# Mutating a nanobody against a Rhodanobacteraceae DUF1311 protein

The target is a DUF1311 domain-containing protein from Rhodanobacteraceae.

Target sequence: MDNAQSQAAMDECASKSLAAADKELNQVYQQVLAKYASDKVFTAKLRTAQKAWVAFRDAELEARYPASDKGLQYGSVYPMCADNELEAMTRKRIEELRAWLKGTQEGDVCAGSYQSNS

Starting nanobody, numbered sequentially along the chain: QLQLVESGGGLVQAGGSLRLSCTASGSTGAMGWFRQGPGKEREFVAYISSTGGGTYYADSVKGRFTISRDNAKNTLYLQMNSLKSEDTAVYYCAAAGVASGDLAVWGKGTRVTVSS

Predicted structure:
């Protein structure tokens, strides 16, 4: 396998890894919505937050790689680099959403919308 | 410049285990292991995403090899179990460099010899 084929193998793996992270994000997001289904005000505001996060994610990637012809400007590594950045942001968002699944201890004065676990 | 240094290669009997390490001189994105056996073309072995959350393996090593990373130490690992004679190769670490518009950065390789 030459260097070009090695880069293509890395690009394919990066694409699959991003797809897996996106799937996990959607699963965790649906779990939070399901767990909090009786709190209509929270779930409405969480949907708004998630929509804003998707827009932020895409804008952040564009700020990092702003050229219109990304292949020309950033080369053959661009697909792998972009997919890795998107995956990193997605996995960070997954952990933020898992906070609602974990909940908080009873008596936490900063709990907000987090449900109490016991 | 980003540099990658592999270590942990050596002689091992078939059925044995070996752990390879690759230390990067700085922060890296996605990383992978490749290998080149005697008289063979370089082939993909394993991939790990920048966070460690995504891993992929060549079919020939799936179930026997485990890729991992410690980003605090800038180090990539390959745990190789149930080694076979066909695993004999020079193993190369590769990283997604942030400075290059082309191929990922490569190490110089570490030799693994599996004796029967």
């Amino acid at each position: 396998m030459d260097n070009a084929q090695s880069q293509a193998a890395m690009d394919e793996c990066a694409s699959k890894s991003l797809a897996a992270a996106d799937k996990e994000l959607n699963q965790v997001y649906q779990q939070v919505l399901a767990k909090y289904a009786s709190d209509k005000v929270f779930t409405a505001k969480l949907r708004t937050a998630q929509k804003a996060w998707v827009a932020f994610r895409d804008a952040e990637l564009e700020a990092r790689y702003p050229a219109s012809d990304k292949g020309l400007q950033y080369g053959s590594v661009y697909p792998m680099c972009a997919d890795n950045e998107l995956e990193a942001m997605t996995r960070k968002r997954i952990e933020e959403l898992r906070a609602w699944l974990k909940g908080t201890q009873e008596g936490d004065v900063c709990a907000g919308s987090y449900q109490s676990n016991s | 410049q980003l540099q990658l240094v592999e270590s942990g290669g050596g002689l091992v009997q078939a059925g044995g285990s070996l752990r390879l390490s690759c230390t990067a001189s700085g922060s890296t994105g996605a990383m992978g292991w490749f290998r080149q056996g005697p008289g063979k073309e370089r082939e993909f072995v394993a991939y790990i995403s920048s966070t460690g959350g995504g891993t992929y393996y060549a079919d020939s090593v799936k179930g026997r090899f485990t890729i991992s990373r410690d980003n605090a130490k800038n180090t990539l690992y390959l745990q190789m179990n149930s080694l076979k004679s066909e695993d004999t190769a020079v193993y190369y670490c590769a990283a997604a460099g942030v400075a290059s518009g082309d191929l990922a950065v490569w190490g110089k390789g570490t030799r693994v010899t599996v004796s029967s």

All structures and outcomes are computed rather than measured, with each effect drawn from a comparison of predicted interfaces.

## Round 1: G54R

G54, in the binder's CDR2 loop, lies at the edge of contact with target S17, E87 and R91. Arginine here is predicted to impair binding, so the starting design remains the current lead. The variant cannot be placed reliably on the target, leaving its contacts unknown. A long, positive side chain may be hard to accommodate near target R91, or the loop may need glycine's flexibility.

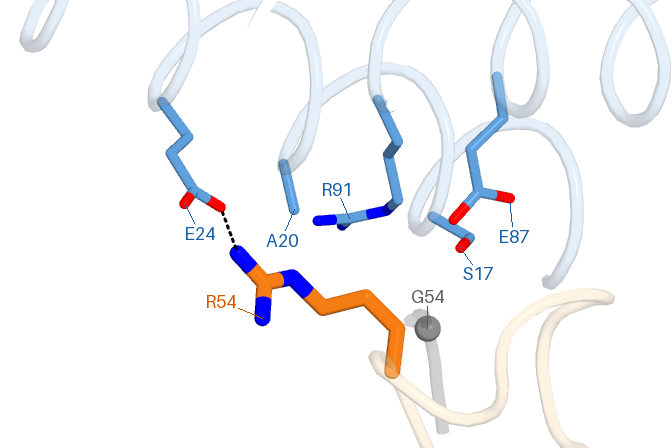
G54R beside target S17, E87 and R91, with the old residue in gray, the new one in orange and target residues in blue. Dashes in these pictures mark polar contacts in a single prediction; a bond that most other predictions lack is treated as absent in the text.

## Round 2: G29S

Binder G29 sits in CDR1 and has no consistent contact with the target. With serine, predicted affinity increases, and G29S enters the current lead. The new side chain only grazes target N84, which hardly explains the gain. Serine might help by restricting a flexible loop.

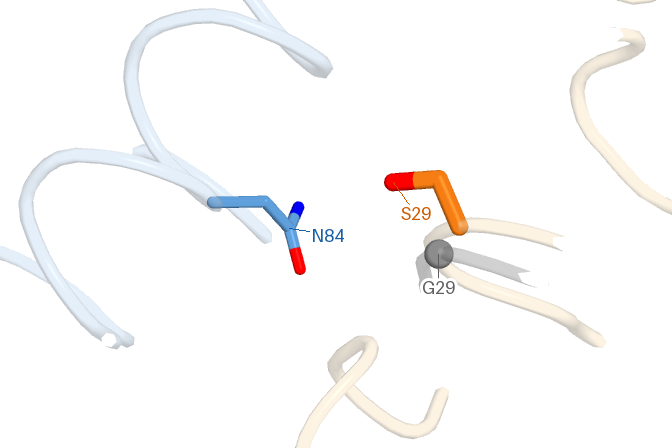
G29S shown with target N84.

## Round 3: L103I

In CDR3, binder L103 rests against target S6, Q7 and M10, and its backbone hydrogen-bonds to Q7. The mutation to isoleucine is predicted to be deleterious and is dropped. I103 retains the hydrogen bond and the packing with Q7 and M10, but no longer packs against S6. Branching next to the backbone may fit this part of the loop poorly.

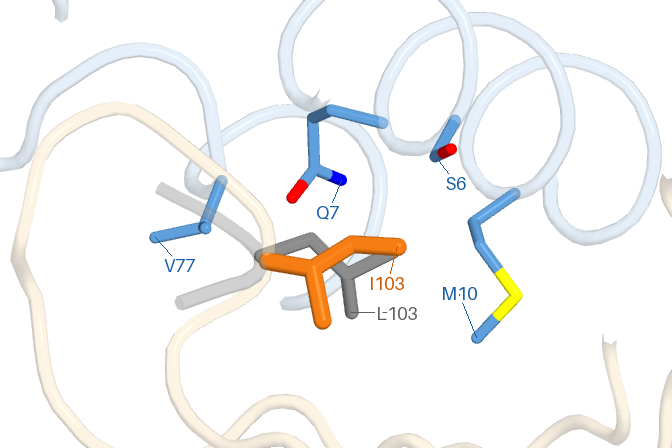
L103I with target S6, Q7, M10 and V77.

## Round 4: A104L

The next CDR3 residue, A104, makes no lasting contact with the target. With leucine, the modelled interface improves greatly, and the mutation is carried forward.

L104 reaches target Q7, M10 and M80. Elsewhere, binder A96 now meets target V77, and binder D102 forms a backbone-to-backbone hydrogen bond with target S76. Leucine probably fills a hydrophobic space between the methionines that alanine is too short to reach.

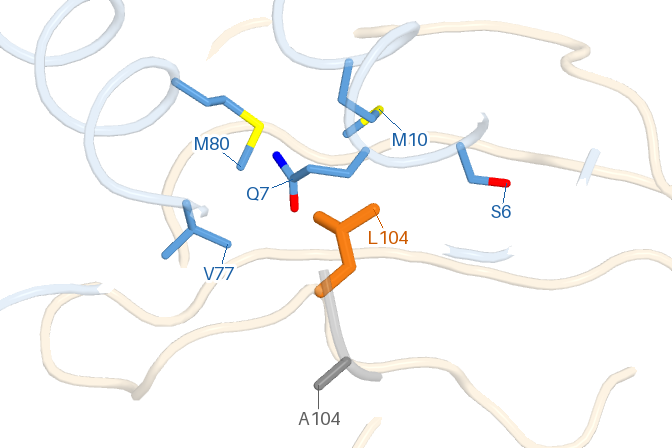
A104L among target S6, Q7, M10, V77 and M80.

## Round 5: L103G

With L104 beside it, binder L103 now only brushes target Q7, S76 and V77. Replacing it with glycine is predicted to improve binding, and L103G joins the current lead.

G103 has the same faint contacts. Binder L104 gains packing against target S6, while the backbone bond between binder D102 and target S76 disappears. Removing a little-used side chain plausibly gives L104 room to settle, so the benefit may depend on A104L.

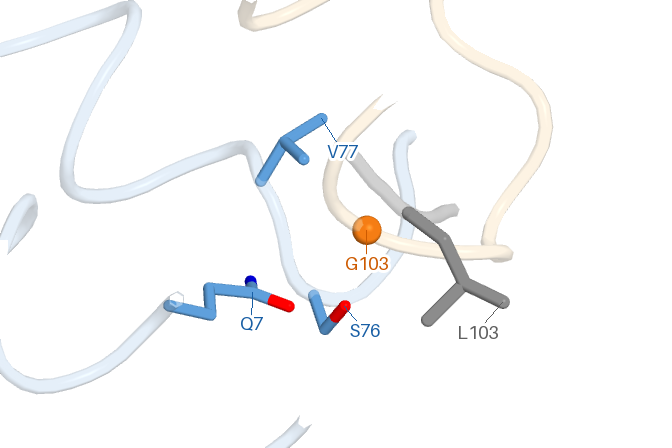
L103G near target Q7, S76 and V77.

## Round 6: A30G

The methyl group of binder A30, in CDR1, lies against target M80. Its removal is predicted to be neutral, and alanine stays. G30 only skims target M10, M80 and N84, while binder T51 gains a hydrogen bond to target E87 that may offset the lost packing.

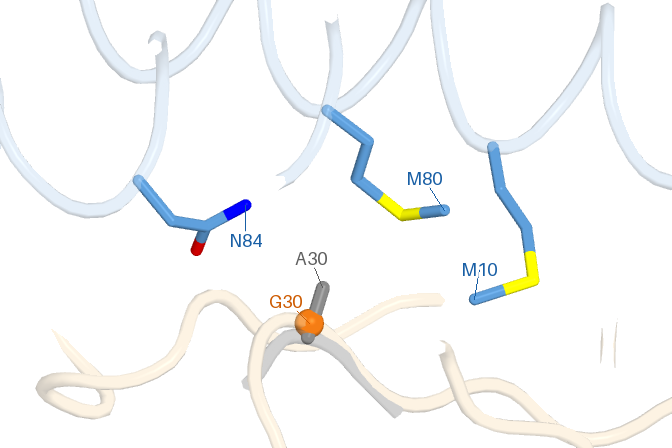
A30G with target M10, M80 and N84.

## Round 7: S29H

In the current lead, binder S29 lightly touches target C81 and N84. Predicted affinity decreases with histidine, so serine is retained. H29 has only a marginal contact with target R64. The ring may be too bulky for the spot serine occupies, although such faint contacts offer little evidence.

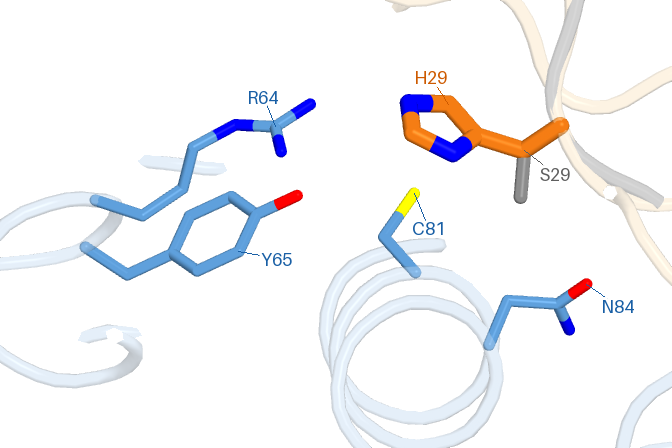
S29H alongside target R64, Y65, C81 and N84.

## Round 8: A99H

Binder A99, in CDR3, has no stable partner on the target. Histidine leaves predicted affinity about the same and is not adopted. H99 also stays clear of the target, which probably explains the tolerance. A hydrogen bond from binder S50 to target N84 is lost at no evident cost.

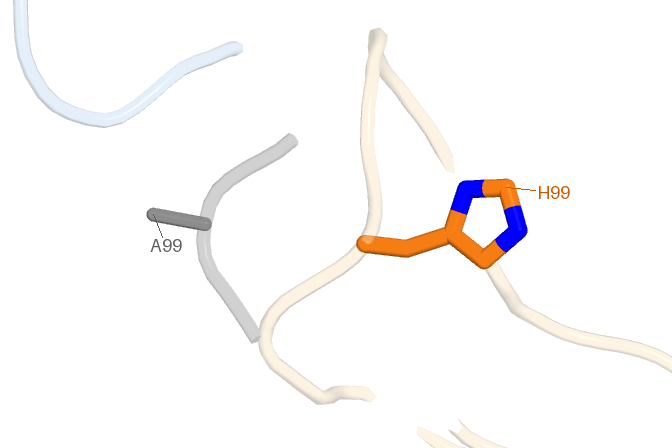
A99H, with the previous binder laid onto the new pose and no target residue close enough to draw.

## Round 9: G53A

Binder G53, in CDR2, hydrogen-bonds through its backbone to target R91. Alanine is predicted to be neutral, and the current lead is unchanged. A53 packs against R91 in place of that bond, apparently an even trade.

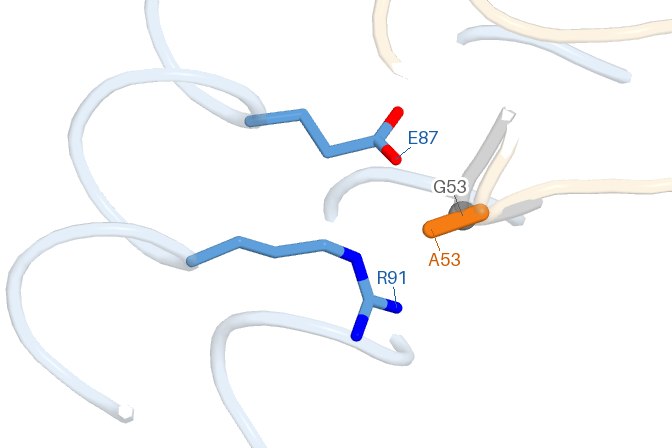
G53A next to target E87 and R91.

## Round 10: G101V

Binder G101, in CDR3, makes glancing contact with target Y74, G75 and S76. The modelled interface is about as good with valine, and glycine is kept. V101 has no persistent target contact. Binder D102 gains a hydrogen bond to target S76 while binder S50 loses one to target N84, and these changes may cancel.

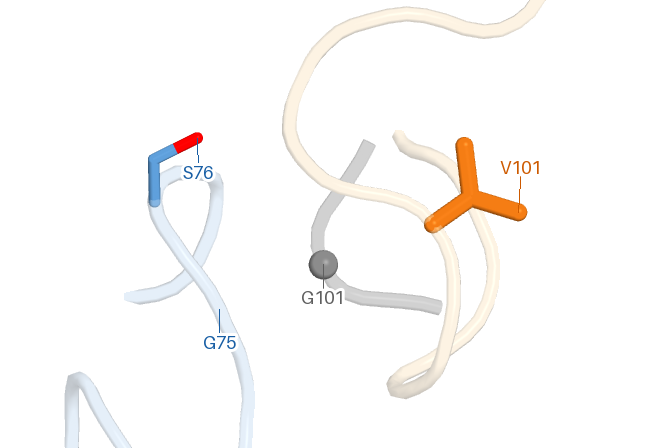
G101V with target G75 and S76.

## Round 11: G103W

Binder G103 sits just within reach of target Q7, S76 and V77. Tryptophan is predicted to impair binding severely and is discarded. No dependable binding pose emerges. Given the results with isoleucine and glycine, a reasonable inference is that space here is limited and the large indole crowds the packing around binder L104.

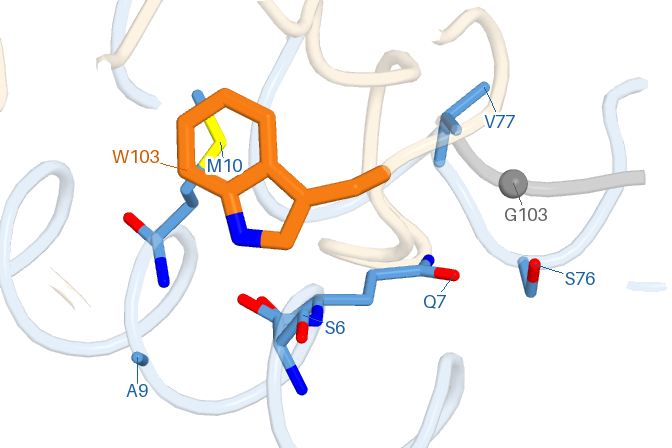
G103W laid onto the earlier design's pose, with target S6, Q7, A9, M10, S76 and V77.

## Round 12: G53R

Arginine now replaces binder G53, whose backbone bonds to target R91. Predicted affinity is essentially unchanged, and the mutation is not kept. R53 lies against R91, bringing like charges close together. That packing and a new hydrogen bond from binder T51 to target E87 may compensate for the repulsion.

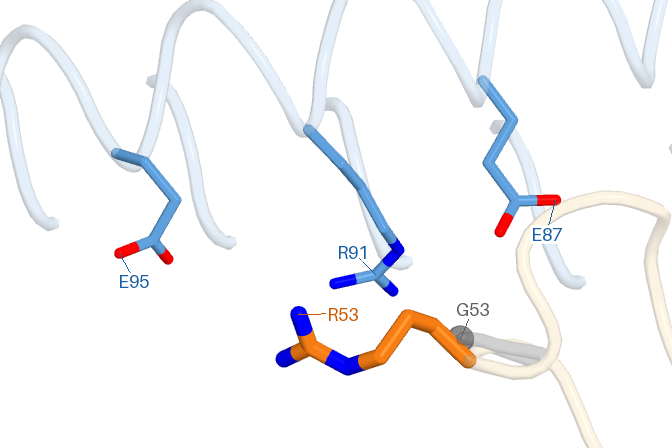
G53R beside target E87, R91 and E95.

## Round 13: T51I

Binder T51, in CDR2, sits against target A88. Isoleucine, similarly branched but nonpolar, is predicted to be neutral, so threonine remains. I51 touches both A88 and R91 on the target. The extra contact brings no clear gain, perhaps because R91 is a flexible, charged partner.

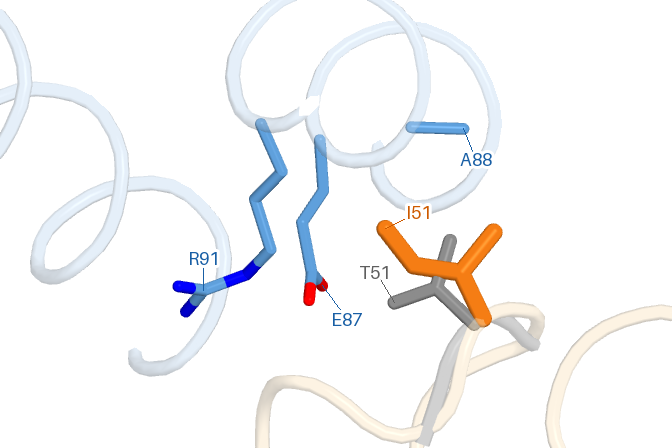
T51I with target E87, A88 and R91.

## Round 14: Y47M

At the base of CDR2, binder Y47 lays its ring against target M10, C13 and A14 and hydrogen-bonds to N84. With methionine, the modelled interface deteriorates sharply, and tyrosine stays. The variant's position on the target is too uncertain to assign contacts. Methionine is hydrophobic but lacks the flat ring and the hydroxyl, either of which could matter here.

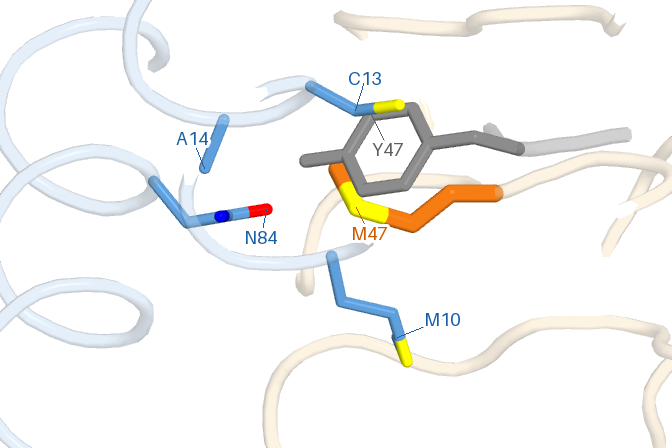
Y47M with target M10, C13, A14 and N84.

## Round 15: G54W

Binder G54 makes only slight contact with target S17, E87 and R91. Tryptophan is predicted to be deleterious and is left out of the current lead.

W54 packs against target C13, K16, S17 and A20. However, hydrogen bonds from binder S49, S50 and G53 to target E87, N84 and R91, respectively, are lost. Together with G54R, this suggests that a large residue here displaces CDR2, at a cost the new packing cannot repay.

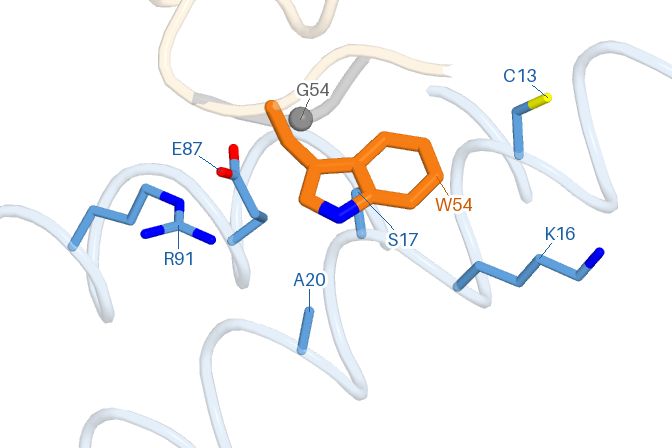
G54W among target C13, K16, S17, A20, E87 and R91.

## Round 16: L104N

Binder L104 nestles against target S6, Q7, M10 and M80, and asparagine is a polar replacement of roughly similar size. Predicted affinity decreases greatly, so leucine is retained.

N104 only grazes S6, Q7 and M10 and no longer reaches M80. In the binder's framework, R42 loses its hydrogen bonds to target N3 and S6, and F44 loses its packing with target M1. New hydrogen bonds from binder G103 to target Q7 and from binder W106 to target N3 do not make up the difference. The methionine patch appears to need a nonpolar partner.

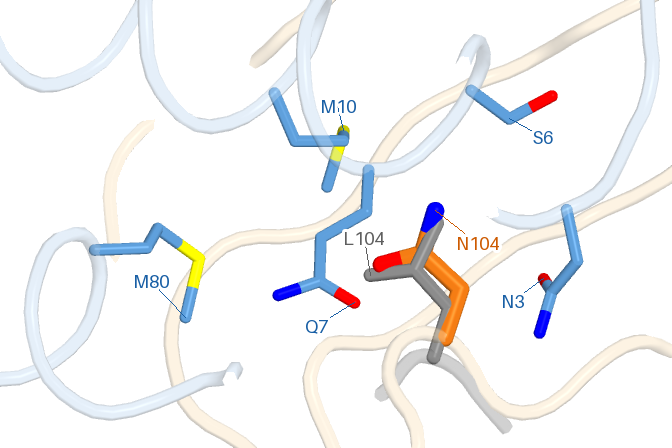
L104N with target N3, S6, Q7, M10 and M80.

## Round 17: M31L

Binder M31, at the end of CDR1, has minimal contact with target M10. Leucine is predicted to leave binding much as it is, and the current lead keeps methionine. L31 touches M10 just as lightly, and a hydrogen bond from binder S50 to target N84 drops out. This side chain probably contributes little directly to the interface.

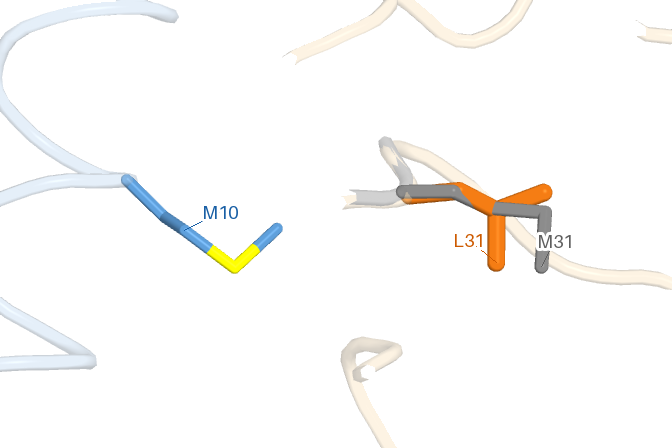
M31L near target M10.

## Round 18: A96E

Binder A96, early in CDR3, rests on target M80 in the current lead. Glutamate is predicted to be strongly deleterious and is rejected. E96 lies against target C81 instead. As with L104N, binder R42 loses its bonds to target N3 and S6, and binder F44 parts from target M1. A larger, charged group beside the hydrophobic patch may shift the whole binder.

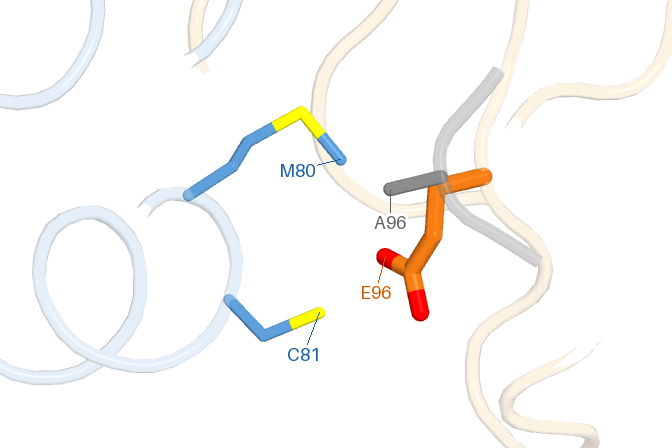
A96E beside target M80 and C81.

## Round 19: Y47A

Alanine removes both the ring of binder Y47, which covers target M10, C13 and A14, and the hydroxyl that bonds to target N84. The modelled interface deteriorates greatly, and the mutation is not retained. No trustworthy pose is obtained. Since methionine also fares badly, the position seems to require more than a nonpolar side chain, though neither variant separates the ring's role from the hydroxyl's.

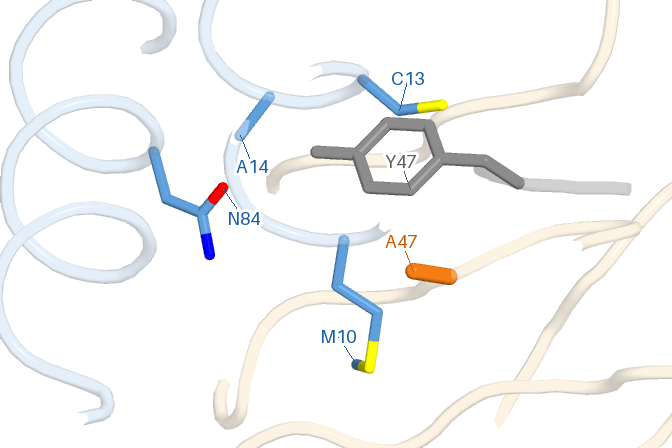
Y47A with target M10, C13, A14 and N84.

## The final design

The best design combines G29S, L103G and A104L. It is predicted to bind far better than the starting nanobody, and its interface is modelled with confidence.

Final sequence: QLQLVESGGGLVQAGGSLRLSCTASGSTSAMGWFRQGPGKEREFVAYISSTGGGTYYADSVKGRFTISRDNAKNTLYLQMNSLKSEDTAVYYCAAAGVASGDGLVWGKGTRVTVSS

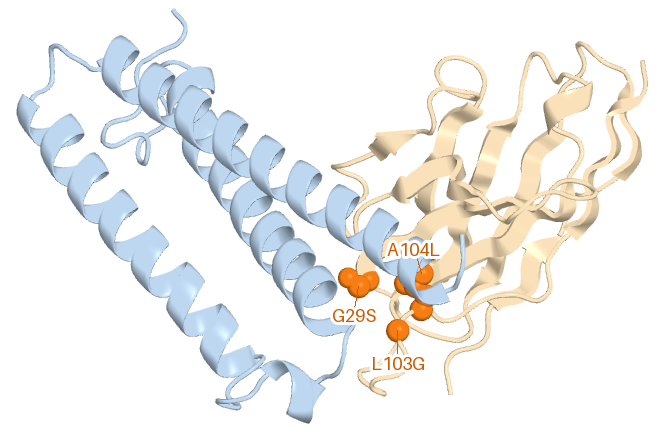
The whole final complex, with the target in pale blue, the binder in pale orange and side chains that differ from the start as orange spheres.

## What this target wants from a binder

The predictions favor nonpolar cover over target M10 and M80. Leucine at binder position 104 spans both and gives the largest gain, while tyrosine at 47 joins packing around target M10, C13 and A14 with a hydrogen bond to N84. Small residues are favored nearby on the binder: alanine at 96, serine at 29 and, with L104 present, glycine at 103.

Around this core, binder S49, S50 and G53 hydrogen-bond to target E87, N84 and R91, an arrangement that glycine at binder position 54 seems to preserve. Binder F34, R42, F44 and W106 engage the target's N-terminal region, and binder Y56 covers target C13, K16 and S17, but their importance is untested. The substitutions tried at binder positions 30, 31, 51, 53, 99 and 101 make little predicted difference.

The predictions disfavor replacing binder Y47, placing a polar residue at 104 or a charged one at 96, and putting bulky side chains at 29, 54 or 103. Added bulk is predicted to help most where it reaches the methionine patch and leaves the surrounding contacts in place.